# Reading a Minibinder's Interface with a DUF1257 Protein

The surface in question spans a strand and loop near the target's N-terminus and a helical face farther along its chain. The target is a DUF1257 domain-containing protein from Cyanobacteriota, and the binder has 72 residues in two helices joined by a loop. All structures and changes in binding here are predictions, not measurements.

Target sequence: MSHLSILPTLFRDPETLAATLEAAGLVPLWGGVLQGFAEESQAVVLRVHLQGGGTLGWRRQPDGSLALVGDLQRLSRSRSLQALLARLTRAYAARSAVKDAQLQFEGTAHGPVHLSFSA

Starting binder: MDERDEDEFVLEQLLQQRRDALEAVREQLEEALRQLARQGDEDPDPVRIVRNSFRQKREAFKRYLRRAFARA

This is the structural model for those sequences.
Amino acid sequence: MSHLSILPTLFRDPETLAATLEAAGLVPLWGGVLQGFAEESQAVVLRVHLQGGGTLGWRRQPDGSLALVGDLQRLSRSRSLQALLARLTRAYAARSAVKDAQLQFEGTAHGPVHLSFSA
Amino acid sequence: MDERDEDEFVLEQLLQQRRDALEAVREQLEEALRQLARQGDEDPDPVRIVRNSFRQKREAFKRYLRRAFARA
């Protein structure tokens, strides 16, 4: 029996996250609803279907971050899911840093502004 | 999983996410430095931008942790 839980993440930009998911061999799907126990459901901006079953999603939070929606008990018991989250986190952070540097070089920054990472 | 165990797991995951992100940005900075060393430049603008992003991510994550602990 599983239910949906929310795990905060450092992700903020759904396009960067989608690219990160694609590079990891997953198929990002935009929007949708994740179903939990009974009538529990959560609307998400992105979701992926995992090999071996199950779905992970990301929901925009009021602070602008993307929180992970999924079965937190399964995540706590699964080293492979924890390794996947670690891989996504590293790849997202690297992509975000490169994107920030490129925007600064292309003159899209305003004054001495450092574009923020999504954490 | 009861509520206290869930809170501990979430905190551990947040700490792990921070370590992973900082390591990845540091690796990007080191790679950029190696590429620019082959060109003879020292600390050019792209390297400085990535280095500043690393510092800012670290400080933002520290603020996030302080708020999370204050709620506990």

Each trial alters the running best, initially the starting binder, and is compared with it. Residues are the binder's unless attributed to the target.

## Trial 1

Problem: Describe the predicted binding consequence of D20A+F54V.

Solution: Decline. D20 on helix 1 forms a salt bridge with target R90, while F54 on helix 2 has no stable contact. The variant cannot be placed reliably, and this trial alone cannot separate the two substitutions.

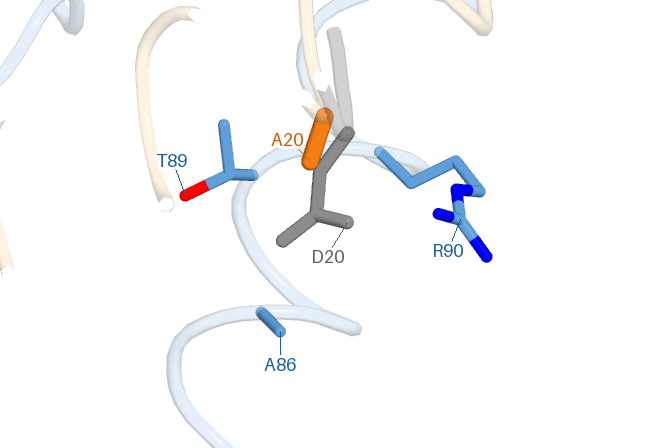
D20A near target A86, T89 and R90, with the old side chain gray, the new one orange and target residues blue. Here and below, any dashes link polar atoms that lie close in one sampled model; only those that persist from model to model count as bonds in the text.

## Trial 2

Problem: Evaluate D20A alone against the running best.

Solution: It probably underperforms. Alanine can neither pair with target R90's charge nor pack as extensively as aspartate, which may explain why no dependable binding position emerges.

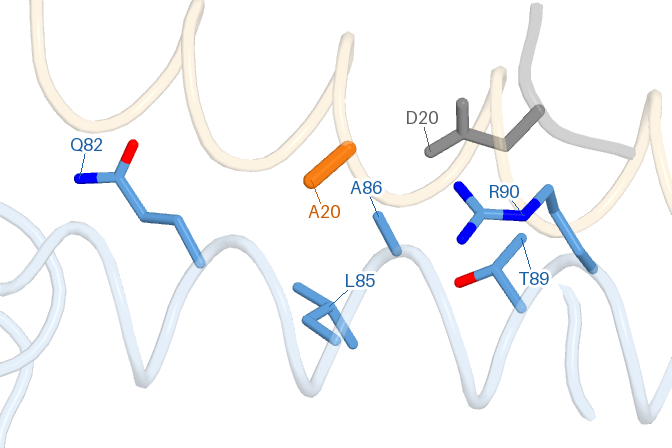
D20A laid onto the earlier pose, near target A86, T89 and R90.

## Trial 3

Problem: Is D20S likely to make the binder stickier?

Solution: No, it is predicted to be less sticky. Placement is again uncertain. Serine is polar but short and neutral, so polarity alone apparently cannot replace aspartate beside target R90.

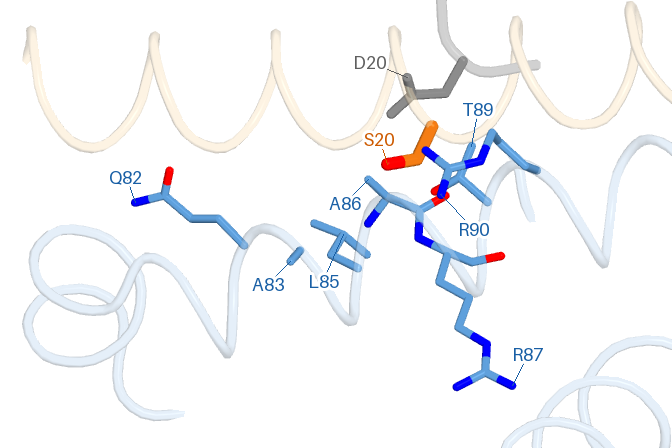
D20S laid onto the earlier pose, near target A86, T89 and R90.

## Trial 4

Problem: Is Q17N tolerated without loss of predicted affinity?

Solution: No, predicted affinity drops. Q17 on helix 1 hydrogen-bonds to the backbone of target P8 and L10 and lies against target T9 and T89. Asparagine keeps the amide but is one carbon shorter and may not reach, though the variant's uncertain placement leaves this unconfirmed.

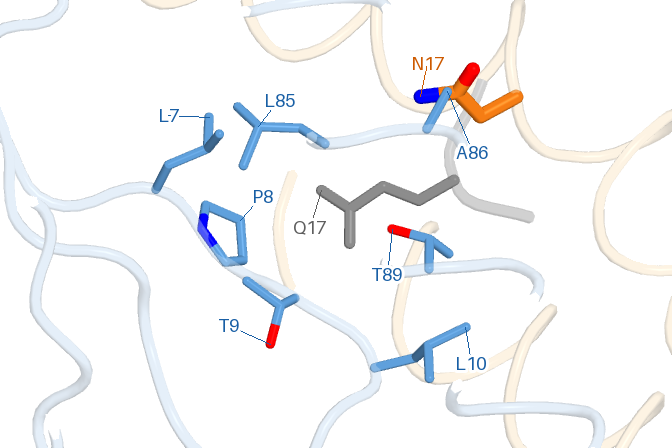
Q17N near target P8, T9, L10 and T89.

## Trial 5

Problem: What is Q13R expected to do to binding?

Solution: Weaken. Q13 on helix 1 only grazes target L7, Q82 and L85. A long, charged arginine may suit these largely nonpolar surroundings poorly, but no trustworthy pose shows how it sits.

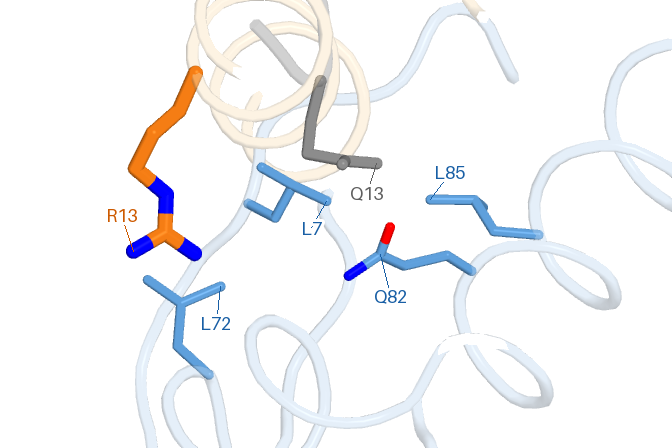
Q13R laid onto the earlier pose, near target L7, Q82 and L85.

## Trial 6

Problem: How does F9A compare with the running best?

Solution: It is predicted to bind less well. F9 on helix 1 rests against target L72, L75 and S76. Alanine removes the ring, presumably uncovering the leucines, and the variant has no clear placement.

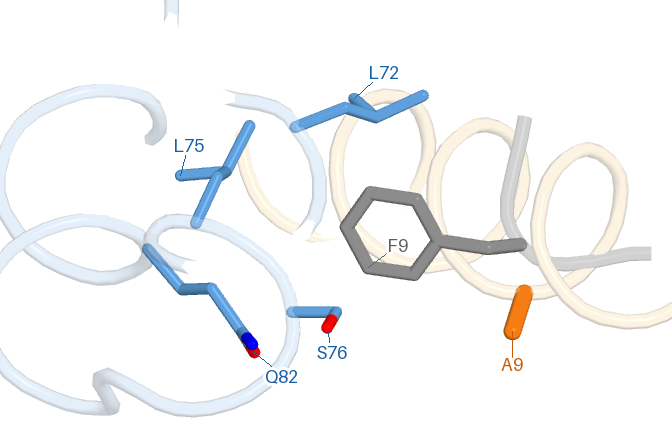
F9A laid onto the earlier pose, near target L72, L75 and S76.

## Trial 7

Problem: Is F9Y likely to grip the target more tightly?

Solution: No, its predicted grip is looser. Tyrosine keeps the ring but adds a hydroxyl, which may be awkward to fit or bury beside the target's leucines. Again, the pose is unresolved.

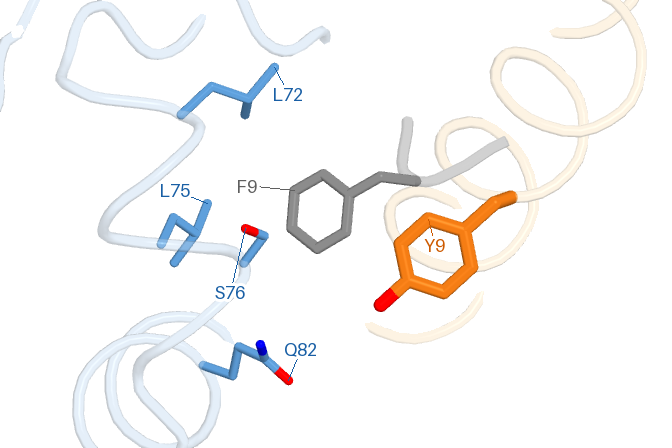
F9Y laid onto the earlier pose, near target L72, L75 and S76.

## Trial 8

Problem: Does E6L preserve predicted affinity?

Solution: Yes, and predicted affinity even improves greatly, making this the running best. Both side chains at this helix 1 position touch target L72, so shedding a negative charge beside a nonpolar residue may be what helps.

The binder also shifts. Q39 gains a hydrogen bond to the backbone of target H114, S53 meets target A101, and F54 meets target A97. These distant contacts may share in the gain.

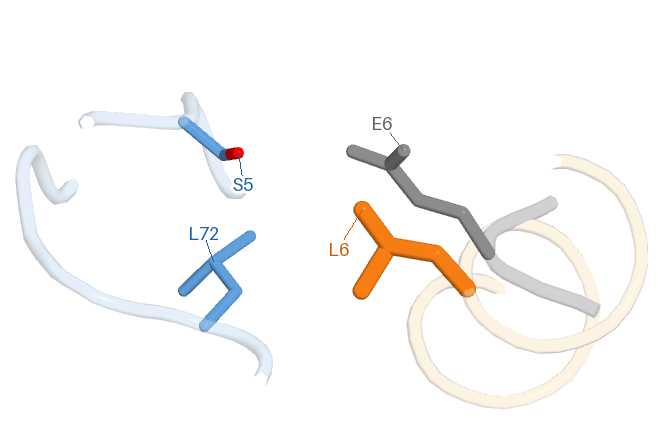
E6L near target S5 and L72.

## Trial 9

Problem: Give a verdict on the predicted effect of Q13N+S53G on binding.

Solution: Decline. N13 still touches target L7, but G53 on helix 2 loses serine's packing and backbone hydrogen bond with target A101. Y64 also loses a hydrogen bond to target S65, while Q17 gains packing against target L10. Glycine tends to destabilize helices, making it a plausible cause, but neither substitution is tested alone.

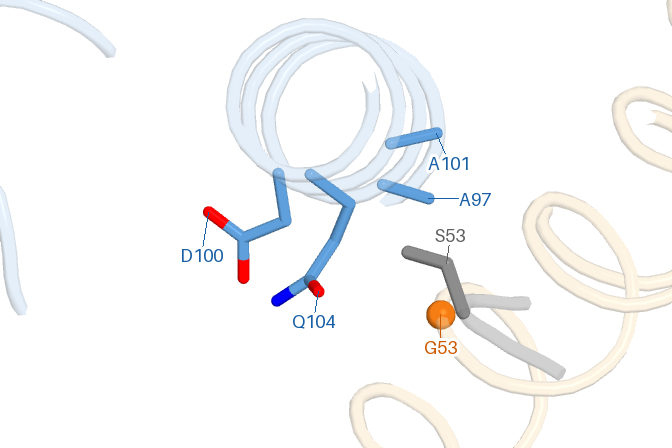
S53G near target A97, D100, A101 and Q104.

## Trial 10

Problem: Evaluate how D41H fares against the running best.

Solution: It probably outperforms it, and is carried forward. D41, in the connecting loop, has no lasting contact. Histidine hydrogen-bonds to the backbone of target P112 and leans on target V113, while F61 gains contact with target Y92. Unlike aspartate, histidine can readily donate a hydrogen bond to a backbone carbonyl, which may suit this target loop.

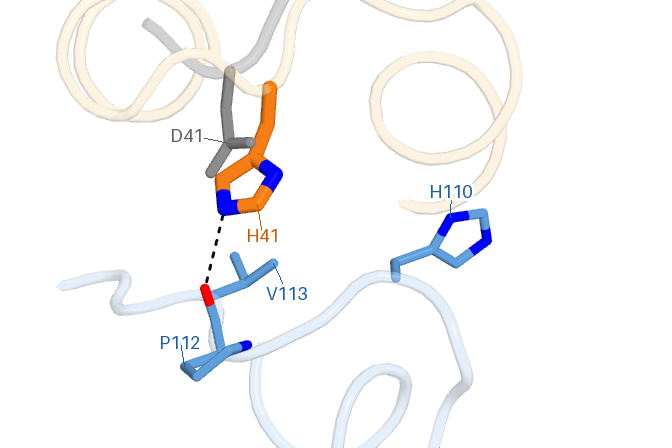
D41H near target H110, P112 and V113.

## Trial 11

Problem: Is F54H likely to make the binder stickier?

Solution: No, it is expected to be far less sticky. F54 now covers target A97, V98 and A101, whereas histidine holds no contact, suggesting that this nonpolar patch needs a hydrophobic partner. A32 gains contact with target L115, but Q17 parts from target T89, D45 parts from target H110, and H41 loses its backbone hydrogen bond.

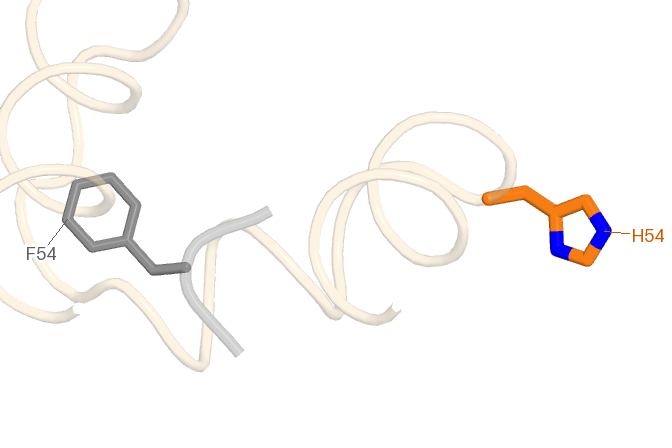
F54H, with the earlier binder laid onto the new pose and no target residue drawn.

## Trial 12

Problem: Is L6R+P46N tolerated without loss of predicted affinity?

Solution: Yes, predicted affinity even rises, and the pair joins the running best. R6 gives up leucine's packing on target L72 and just brushes target S5. N46 on helix 2 keeps proline's contact with target F105 but not with target H110.

Elsewhere, R71 gains a salt bridge with target D63, H41 trades its hydrogen bond to target P112 for packing, and F9 and D45 lose touch with target Q82 and H110, respectively. These mixed changes do not clearly explain the gain, and neither substitution can be credited alone.

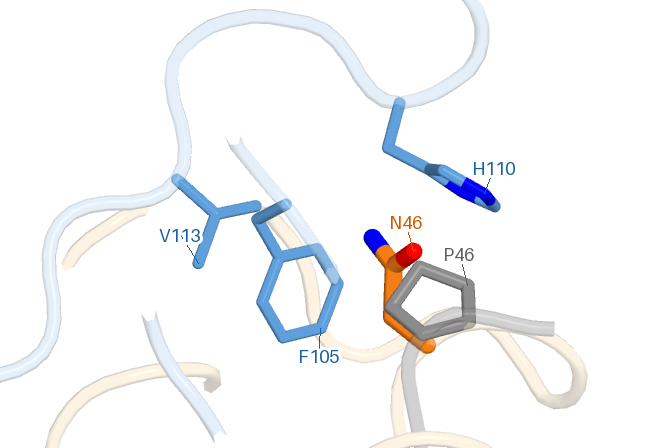
P46N near target F105, H110 and V113.

## Trial 13

Problem: Describe the predicted binding consequence of R6K.

Solution: None, so R6 stays. Lysine keeps the positive charge and only skims target S5 and L72, suggesting little dependence on either side chain's shape. H41 regains its hydrogen bond as M1's backbone loses one to target Q73.

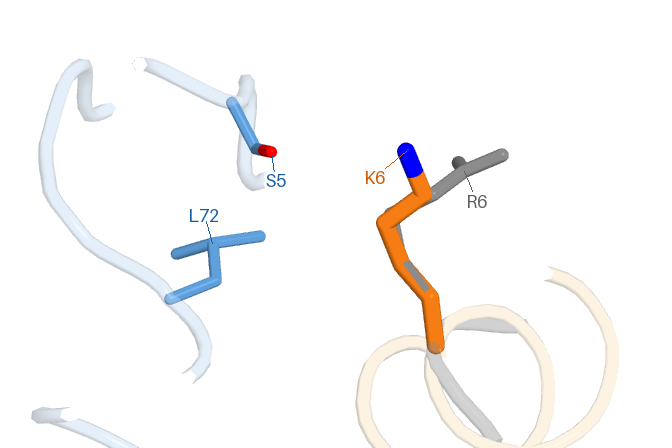
R6K near target S5 and L72.

## Trial 14

Problem: How does Q17R+K57E measure up to the running best?

Solution: It probably falls far short. Arginine replaces the amide that bonds to the target's backbone. K57 on helix 2 hydrogen-bonds to target S96 and forms a salt bridge with target D100, which glutamate would be expected to repel. Either substitution could be responsible, and the variant has no reliable pose.

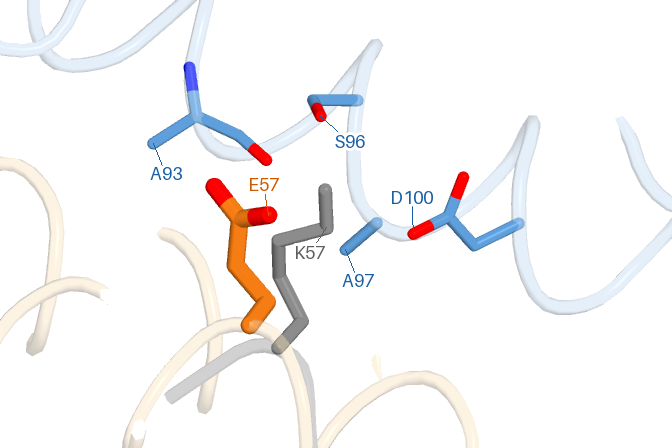
K57E laid onto the earlier pose, near target S96, A97 and D100.

## Trial 15

Problem: Is E23Q expected to strengthen binding?

Solution: No, predicted binding is about the same, and E23 stays. Glutamine loses this helix 1 position's packing and salt bridge with target R90, while H41 recovers its hydrogen bond. Nearby D20 and E27 may give that target arginine enough acidic partners.

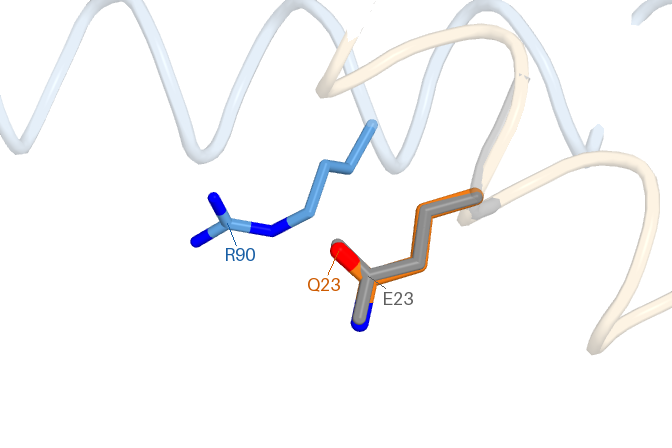
E23Q near target R90.

## Trial 16

Problem: Does H41R retain predicted affinity?

Solution: Yes, predicted affinity is about the same, and H41 stays. Arginine hydrogen-bonds to the backbone of target H110 and P112 and still touches target V113. Lost packing of L36 on target L115 and of Q39 on target H114 may offset the new bonds.

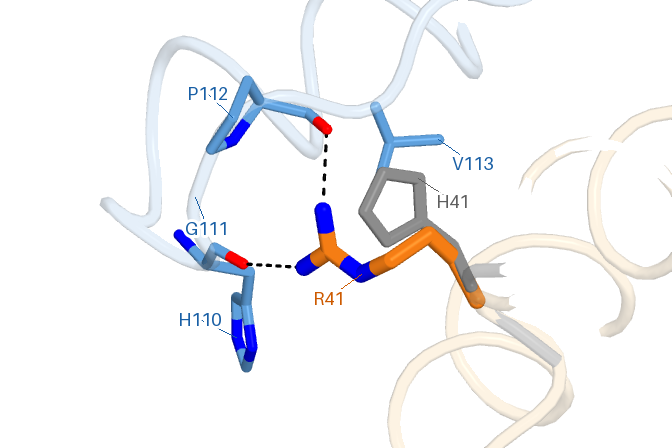
H41R near target H110, P112 and V113.

## Trial 17

Problem: Sum up the expected effect of A24N+K57F on binding.

Solution: Decline, and a large one. Asparagine adds polar bulk where A24 on helix 1 sits against target R90. Phenylalanine cannot reproduce K57's bonds to target S96 and D100. With no dependable pose and neither substitution isolated, the cause remains open.

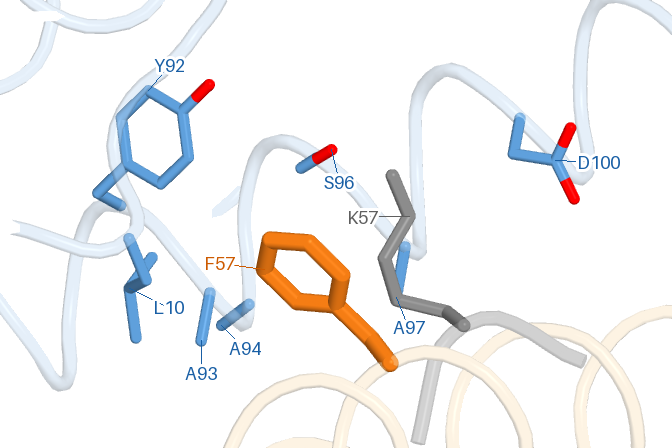
K57F near target A93, S96, A97 and D100.

## Trial 18

Problem: Evaluate H41N against the running best.

Solution: It probably matches it, so H41 remains. Asparagine hydrogen-bonds to the backbone of target P112 and keeps the contact with target V113. Histidine, arginine and asparagine perform alike, suggesting that a non-acidic side chain able to reach this loop is enough.

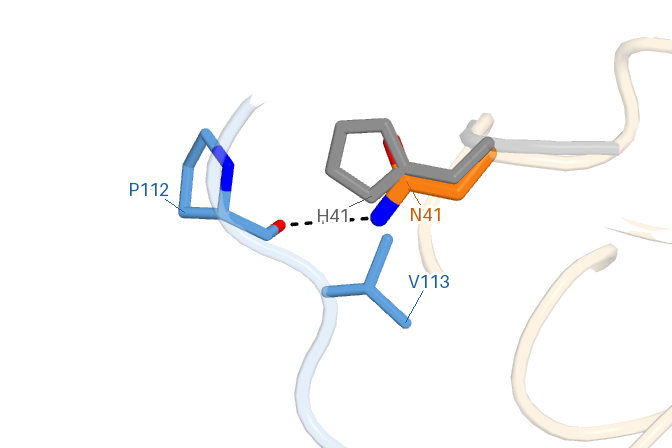
H41N near target P112 and V113.

## What the target wants from a binder

The overall best design comes from trial 12 and carries E6R+D41H+P46N relative to the start. Its modelled interface is confident, and it is predicted to bind far better than the starting binder.

Final binder: MDERDRDEFVLEQLLQQRRDALEAVREQLEEALRQLARQGHEDPDNVRIVRNSFRQKREAFKRYLRRAFARA

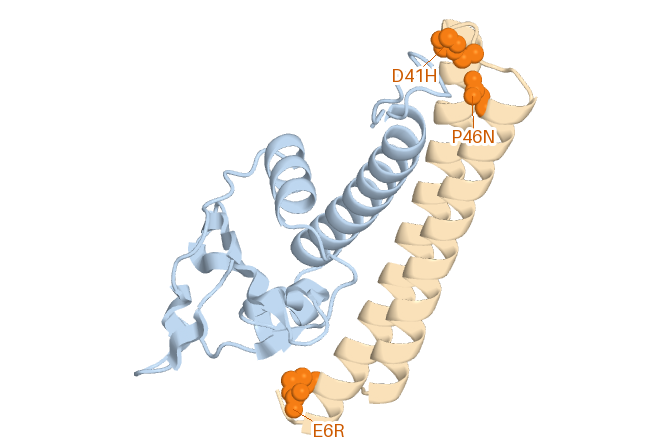
The final complex, with the target pale blue, the binder pale orange and side chains that differ from the start as orange spheres.

The predictions favor phenylalanine at two nonpolar patches: F9 by target L75 and F54 on target A97, V98 and A101. On helix 1, they also favor Q17's reach to the backbone of target P8 and L10, Q13 beside target L7, and D20 against target R90, although that contact ends as packing rather than a salt bridge. On helix 2, S53 at target A101 and K57 at target S96 and D100 appear worth keeping, but that evidence comes only from paired substitutions.

Other positions allow more choice. Position 41 accepts several hydrogen-bond donors, position 6 appears in improved designs as leucine or arginine and tolerates lysine, and position 23 can lose its charge. The predictions argue against acids at 6 and 41, shorter side chains at 9, 17 and 20, arginine at 13, and more polar rings at 9 and 54.